An exposed strand flanked by helices and a polar loop poses a mixed chemical problem: a binder must satisfy backbone hydrogen-bonding groups, cover small hydrophobic patches and accommodate the charged side chains between them. Here a nanobody (VHH) was edited against such a site on ribose-5-phosphate isomerase B from the PVC group. All structures and binding outcomes were computational predictions, and none was measured.

Target sequence: MKLVLAADPIALNLKDAILAHVKEKGHDVVDVGSTRETNVDYFDCAQTACKLLQAGQADRAILFCGTGMGMSIIANKFAGITASVVETIHSAKMCRAINDANVLALGSMLWGEWNAKLAVDAFLETELADTLPDFKDYLINAKAKIQAIDEANLRIPSHPTA

Starting nanobody: QVQLVESGGGVVQTGDSLMLSCTVSGHTSKDRADGWFRQTPRKQREFVAAIIGEVGIQIYGNSVKGRFTVSRDNAKNMVYLRMNSLKPEDTAVYFCAVTSGKFTTVGYPEDYQYWGQGTQVTVSS

Backbone model:
């Protein structure tokens, strides 16, 4: 699948390990920085990754910072993006199965490479309602409700006063 | 055959603006990145800016963010770098570069298969 990766400089070692891992698994990967040669502000590389997702140039994103929290907060400001910061392999699976998350956020201060590779595999291999077939219709409807909440609350209304 | 030709370099003063152009000829992929790099005598090539994919998503190095703008005109096969608020530290040879299609890392010069010959930009105090 098409993946985009973005990382804060504090997370470059973890990002490089995941980049190599997902390439070895046969994914098409774009790394939008930061890198050791390209010092891009993590706010900008997170936005670039989200814009590539919105444009259909990537299927999922994996974002890295110290805790993963800043990356997930930024990504959730973008329409059509559901980002989850996770600290366990199981939650990496379940953000897909329950919420259809298209962005995984990982903290380099919280993850070792071995377990992060397993979390990324779970994130990439899991579809909505996997292991939860009796809840599939509910989960589809829940996703639509969350999207409606986004439309109603994250944008200042531009409705004219007349 | 892909060929790249930069133009628009020159000598300017601190605070001035300058626009570089790059003509990209030959067949290239829709999934490519068009990049600008710069080189001073002391340093390896530094990533300046890139424009990614058909939709044209822009990315900037921190040293130029907010001052430089990358753009592309697909009808004319042109890539541009508008440089505002120039500083003496921006003095360098500027290169445009294009990936052959699929690439891994937007800021890595080794992912760019095609390069222009460079154009000198000199910013006086």
């Amino acid at each position: 699948m098409k993946l985009v990766l973005a990382a804060d400089p504090i997370a470059l070692n973890l990002k490089d390990a995941i980049l190599a891992h997902v390439k070895e698994k046969g994914h098409d990967v774009v790394d939008v920085g930061s890198t050791r040669e390209t010092n891009v502000d993590y706010f900008d590389c997170a936005q670039t990754a989200c814009k590539l997702l919105q444009a259909g140039q990537a299927d999922r994103a994996i974002l890295f910072c110290g805790t993963g929290m800043g990356m997930s907060i930024i990504a959730n400001k973008f329409a059509g993006i559901t980002a989850s910061v996770v600290e366990t392999i199981h939650s990496a699976k379940m953000c897909r199965a329950i919420n259809d998350a298209n962005v995984l956020a990982l903290g380099s201060m919280l993850w070792g490479e071995w377990n992060a590779k397993l979390a990324v595999d779970a994130f990439l291999e899991t579809e909505l309602a996997d292991t939860l077939p009796d809840f599939k219709d509910y989960l589809i409807n829940a996703k639509a409700k969350i999207q409606a909440i986004d439309e109603a609350n994250l944008r200042i209304p531009s409705h004219p006063t007349a | 055959q892909v060929q790249l030709v930069e133009s628009g370099g020159g000598v300017v003063q601190t605070g001035d603006s300058l626009m570089l152009s790059c003509t990209v000829s030959g067949h290239t992929s829709k999934d490519r990145a068009d990049g600008w790099f710069r080189q001073t005598p002391r340093k390896q090539r530094e990533f300046v800016a890139a424009i990614i994919g058909e939709v044209g998503i822009q990315i900037y190095g921190n040293s130029v963010k907010g001052r430089f703008t990358v753009s592309r005109d697909n009808a004319k096969n042109m890539v541009y770098l508008r440089m505002n608020s120039l500083k003496p530290e921006d003095t360098a040879v500027y290169f445009c570069a294009v990936t052959s299609g699929k690439f891994t890392t937007v800021g890595y010069p080794e992912d760019y298969q095609y390069w222009g010959q460079g154009t000198q930009v000199t910013v006086s105090s």

Residues are numbered sequentially along each chain, not by an antibody scheme. Each round edited the current lead, initially the starting nanobody, and was judged against it.

## Round 1: I59V and T104E

Combining I59V in CDR2 with T104E in CDR3 lowered predicted affinity, and neither was kept. Ile59 had rested against target Val32 and Val40. Thr104 had contacted target Leu19, hydrogen-bonded to Lys23 and paired its backbone with that of Asp31. The variant could not be placed reliably, so lost hydrophobic coverage and the cost of partly burying a glutamate were only possible explanations.

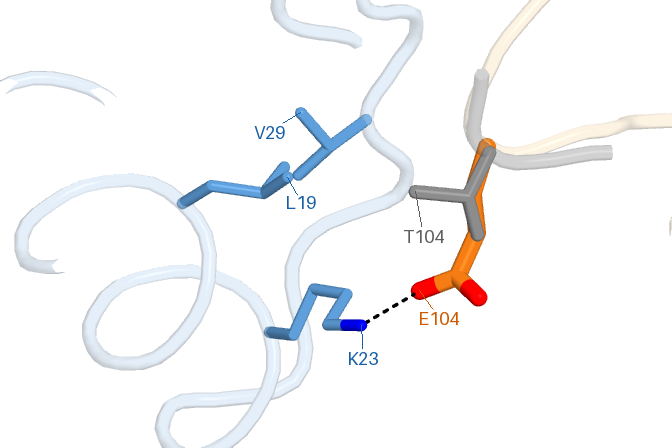
T104E is shown with the old side chain in gray, the new one in orange, and target Leu19, Lys23 and Val29 in blue. The close-ups each come from a single predicted structure, whose polar contacts are dashed; the description keeps to bonds found in a majority of the models.

## Round 2: I52H and V106R

With I52H in CDR2 and V106R in CDR3, predicted affinity was far lower, and the pair was discarded. Binder Ile52 had touched target Leu52, while Val106 had lain against target Val32 and formed a backbone hydrogen bond with Asp31. No dependable binding geometry emerged. Both edits put polar groups at hydrophobic contacts, which may have been costly at either site.

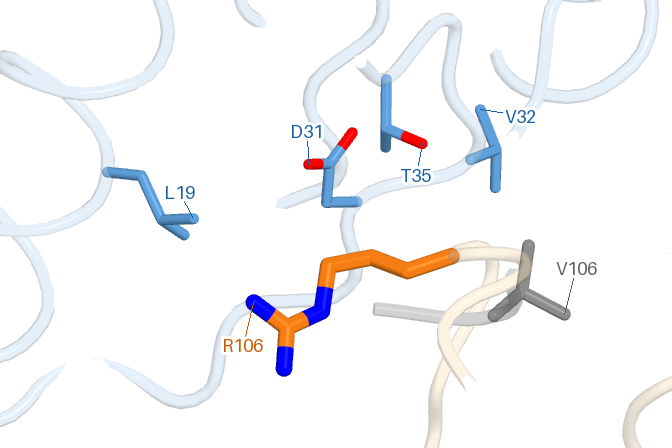
V106R is overlaid on the earlier design's pose, near target Leu19, Asp31, Val32 and Thr35.

## Round 3: D31F and I52R

D31F in CDR1 and I52R in CDR2 gave much lower predicted affinity and were dropped. Binder Asp31 had only grazed target Gln57, whereas Ile52 had met the helical Leu52 of the target. Arginine would plausibly suit that leucine poorly, but the modelled complex was uncertain, and the edit at position 52 again had a companion.

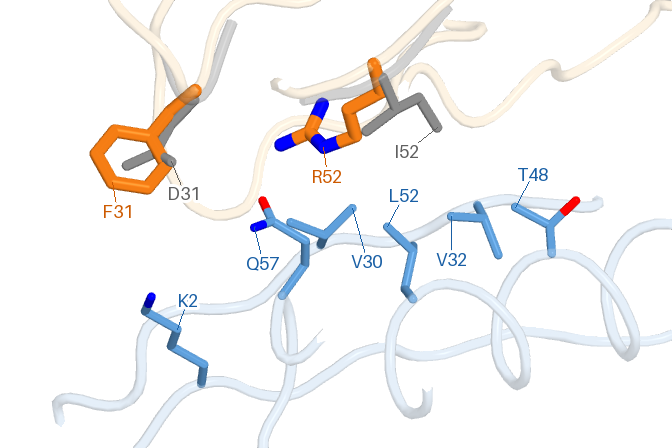
D31F and I52R are superimposed on the earlier pose, with target residues including Lys2, Val30, Leu52 and Gln57.

## Round 4: G107I

The single CDR3 edit G107I sharply lowered predicted affinity, leaving the current lead in place. Gly107 had used its backbone to hydrogen-bond with target Thr38. Isoleucine branches next to the main chain and may have fitted this spot badly, although no trustworthy placement was available to confirm it.

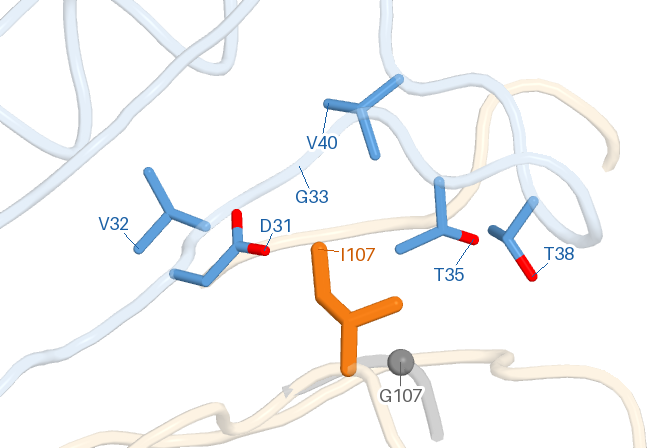
G107I is shown beside target Asp31, Val32, Gly33, Thr35, Thr38 and Val40.

## Round 5: I57Q and I59N

After the CDR2 edits I57Q and I59N, predicted affinity was lower, and both were set aside. Ile57 had covered Thr48, Lys51 and Leu52 on a target helix, and Ile59 had covered target Val32 and Val40. The new contacts could not be established, but amides were probably poor substitutes on this largely nonpolar surface.

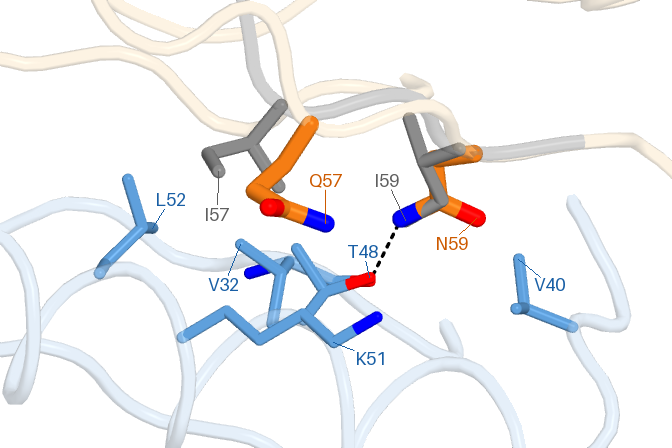
I57Q and I59N appear with target Val32, Val40, Thr48, Lys51 and Leu52.

## Round 6: G107Y

G107Y in CDR3 raised predicted affinity, and the variant became the current lead. In place of glycine's backbone bond to target Thr38, Tyr107 hydrogen-bonded to the backbone of target Val32 and lay against Val32, Gly33, Thr35, Thr38 and Val40. Nearby, binder Thr105 exchanged packing against target Asp31 for a bond to its backbone, and Val106 lost its backbone pairing with that residue.

The contrast with isoleucine suggested that shape mattered more than bulk. A flat ring with a polar tip could apparently spread across the target loop in a way that a short, branched side chain could not.

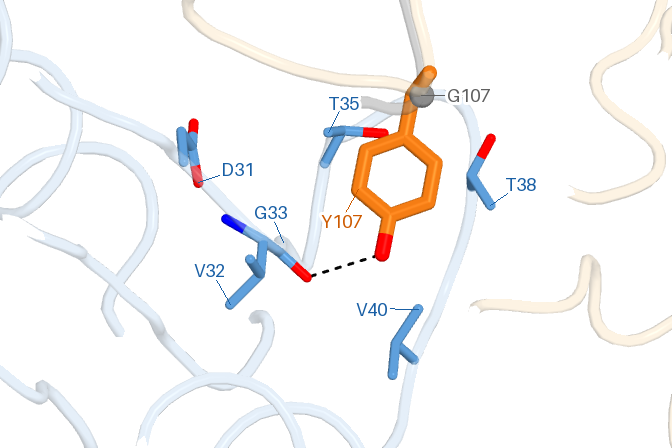
G107Y is drawn with target Asp31, Val32, Gly33, Thr35, Thr38 and Val40.

## Round 7: F103T and T104V

The adjacent CDR3 edits F103T and T104V yielded higher predicted affinity and were carried forward. Phe103 had touched target Val30, whereas Thr103 met Lys23 and Val29. Val104 gave up threonine's contacts with target Leu19 and Lys23, kept the backbone pairing with Asp31, added pairing with Val29 and took over the contact with Val30.

Binder Lys102 also gained backbone pairing with target Val29 but lost its salt bridge to Asp28, and Thr105 shifted from the backbone of target Asp31 to its side chain. Together, the edits seemed to align CDR3 more fully along the target strand, though neither could be credited alone.

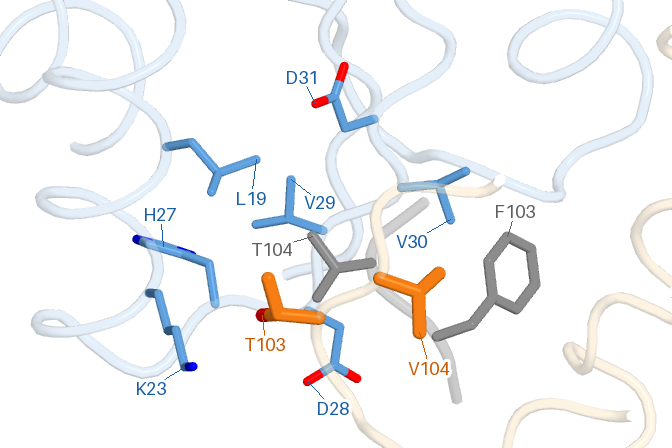
F103T and T104V are shown with target Leu19, Lys23 and the stretch from His27 to Asp31.

## Round 8: A33I and I52L

When A33I in CDR1 was paired with I52L in CDR2, predicted affinity rose, and both joined the current lead. Ala33 had made no consistent contact, but the longer Ile33 reached target Val30. Binder Leu52 preserved the contact with target Leu52.

Elsewhere, the Val55 backbone gained a hydrogen bond to target Gln57 and Lys102 recovered its salt bridge to Asp28, while Thr103 and Val104 lost their packing against target Val29 and Val30, respectively. Better hydrophobic fit was a reasonable explanation for the pair's effect.

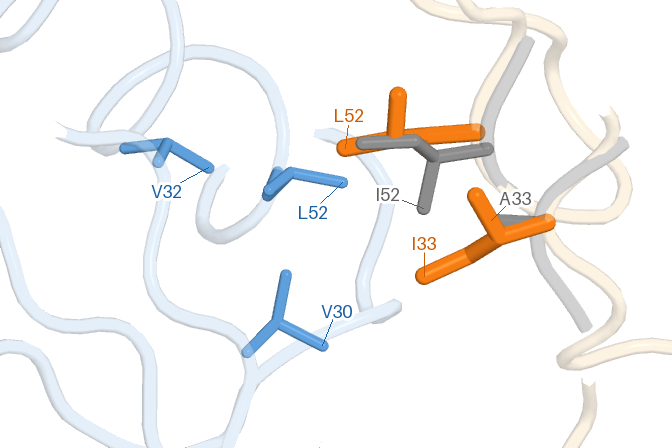
A33I and I52L are displayed with target Val30, Val32 and Leu52.

## Round 9: T105S

T105S in CDR3 led to lower predicted affinity and was not retained. Serine, like threonine, touched and hydrogen-bonded to target Asp31, so the direct contacts did not explain the result. However, binder Tyr108 lost its hold on target Glu37, and Tyr107 lost its bond to the Val32 backbone while gaining contact with Thr35. Threonine's methyl group may have helped to organize the neighboring part of CDR3.

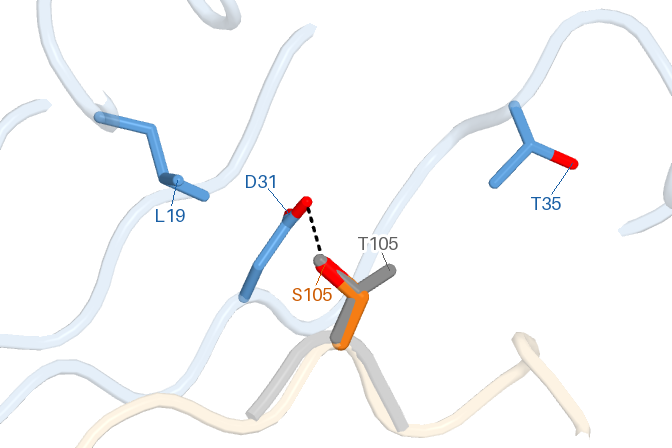
T105S appears alongside target Leu19, Asp31 and Thr35.

## Round 10: T105D and Y107F

Introducing T105D and Y107F into CDR3 made predicted affinity far lower, so the current lead stood. Asp105 put a negative charge beside target Asp31, where threonine had formed a hydrogen bond. Phe107 retained the ring contacts but, lacking a hydroxyl, lost the bond to the backbone of target Val32. The salt bridge from Lys102 to target Asp28 was among the other losses. Charge repulsion and the missing hydroxyl could each have contributed.

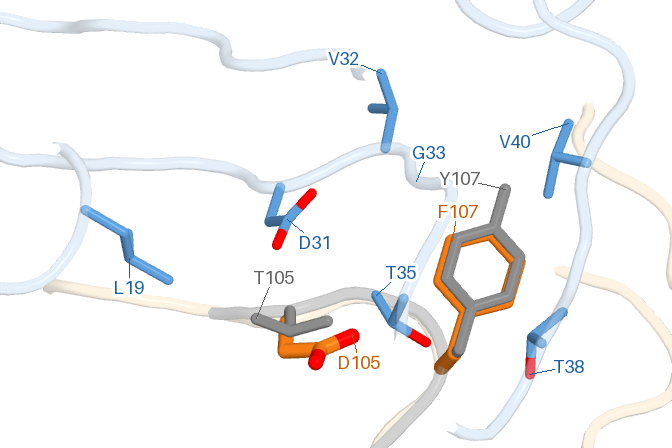
T105D and Y107F are shown with target residues including Asp31, Val32, Thr38 and Val40.

## Round 11: G53Q and I57H

The CDR2 edits G53Q and I57H lowered predicted affinity greatly and were rejected. Gln53 made fuller contact with target Gln57 than glycine had, but the backbones of binder Glu54 and Val55 lost their hydrogen bonds to that residue. His57 bonded to target Thr48 and stayed against Lys51, while giving up isoleucine's contact with Leu52. The new interactions apparently did not compensate for those lost.

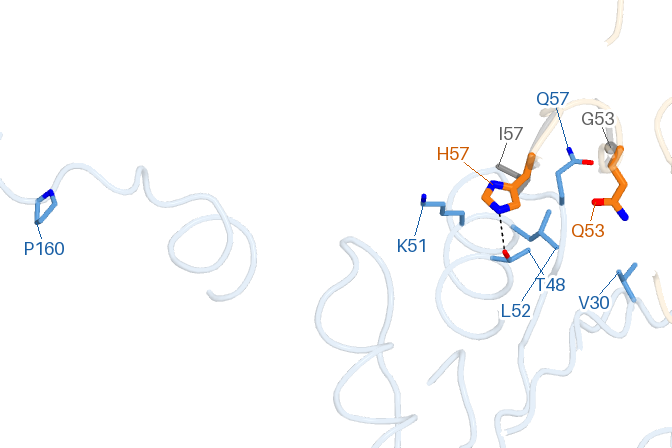
G53Q and I57H are drawn with target residues including Thr48, Lys51, Leu52 and Gln57.

## Round 12: T103K and Y108I

For T103K with Y108I, both in CDR3, predicted affinity was much lower, and neither was adopted. Lys103 kept the contact with target Lys23, reached Val29 and hydrogen-bonded to the His27 backbone. Ile108 made no lasting contact, whereas tyrosine had touched target Thr35 and Glu37 and hydrogen-bonded to the latter. Binder Asp31 also lost a salt bridge to target Lys2. Removing the tyrosine was a plausible cause, although placing a lysine near target Lys23 may also have hurt.

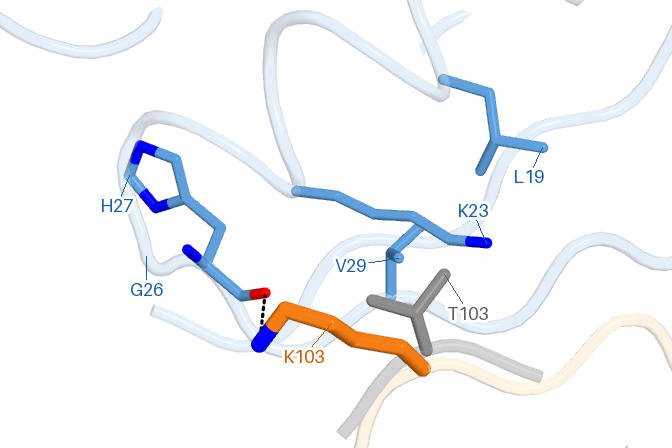
T103K is shown near target Leu19, Lys23, Gly26, His27 and Val29.

## Round 13: G53R

On its own, G53R in CDR2 produced far lower predicted affinity and was discarded. Glycine had brushed target Gln57, and arginine found no stable partner. Binder Glu54 now bonded to Gln57 through its side chain instead of its backbone, while in CDR1, Ile33 and Asp31 lost their respective contacts with target Val30 and Lys2. Glycine's small size or backbone freedom probably helped both loops to settle, which would also fit round 11.

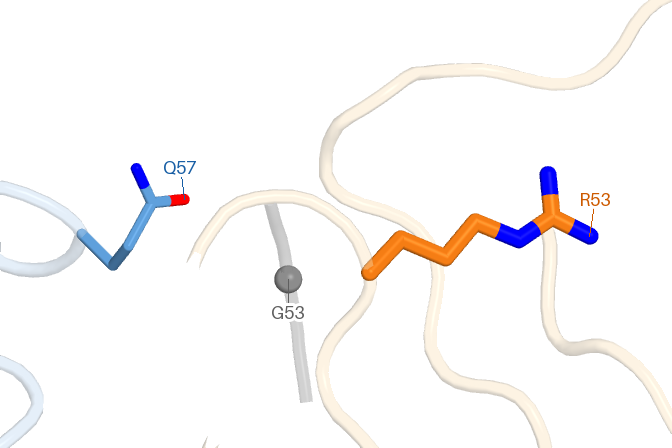
G53R is pictured with target Gln57.

## Round 14: V55I and V104S

V55I in CDR2 and V104S in CDR3 brought a steep fall in predicted affinity and were not kept. Ile55 still touched target Ala55 but lost valine's packing and backbone bond with Gln57. Ser104 preserved the backbone pairing with target Val29 and Asp31. Elsewhere, Ile59 parted from target Val32, and Lys102 lost its salt bridge to Asp28. The larger residue may have displaced CDR2, or serine's weaker preference for strand geometry may have loosened CDR3.

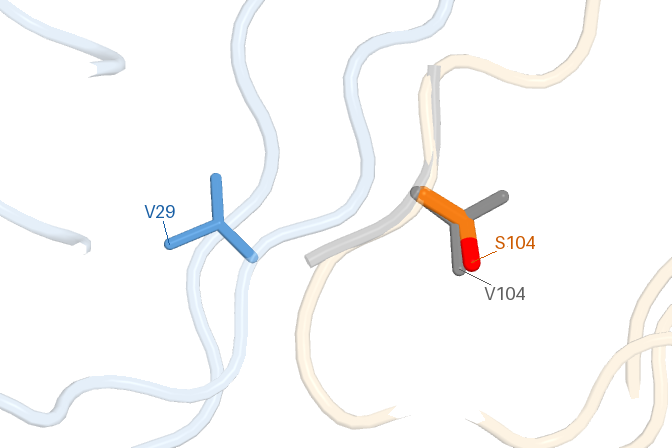
V104S is shown next to target Val29.

## Round 15: K30H and I57W

K30H in CDR1 and I57W in CDR2 left predicted affinity essentially unchanged, and the current lead was retained. Neither residue at binder position 30 engaged the target steadily. Trp57 lay along target Gln47, Thr48 and Lys51 and hydrogen-bonded to Thr48, but lacked isoleucine's contact with Leu52. Binder Val106 replaced Ile59 against target Val32. Gains and losses appeared to balance.

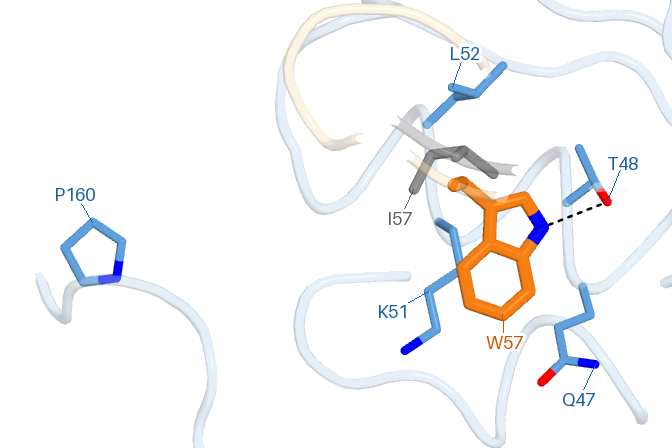
I57W appears with target Gln47, Thr48, Lys51, Leu52 and Pro160.

## The final design and the target's preferences

The best design was the one from round 8, carrying A33I, I52L, F103T, T104V and G107Y. Its predicted affinity was far higher than that of the starting nanobody, and its interface was modelled with confidence.

Final nanobody: QVQLVESGGGVVQTGDSLMLSCTVSGHTSKDRIDGWFRQTPRKQREFVAAILGEVGIQIYGNSVKGRFTVSRDNAKNMVYLRMNSLKPEDTAVYFCAVTSGKTVTVYYPEDYQYWGQGTQVTVSS

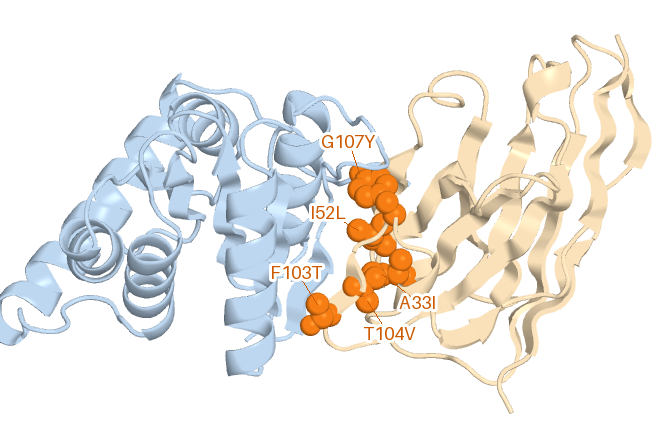
The final complex is shown with the target in pale blue, the binder in pale orange, and side chains that differ from the start as orange spheres.

The predictions favored a CDR3 that paired with target Val29 and Asp31 through the backbones of Lys102, Val104 and Val106, with β-branched residues from positions 103 to 106. Beyond this stretch they favored aromatic side chains able to hydrogen-bond: Tyr107 against target Val32 and the adjoining loop, and Tyr108 against Thr35 and Glu37.

The preferred design also used aliphatic residues at binder positions 33, 52, 55, 57 and 59 to cover target Val30, Val32 and the helix from Thr48 to Ala55, with glycine at 53 and apparent room for tryptophan at 57. Binder Asp31, Lys65 and Lys102 supplied opposite charges for target Lys2, Asp44 and Asp28, respectively.

As single edits, the predictions disfavored arginine at binder position 53, serine at 105 and isoleucine at 107. Paired edits argued, less decisively, against polar or charged replacements at the hydrophobic contacts, an acidic residue facing target Asp31, and the loss of either CDR3 tyrosine at the interface.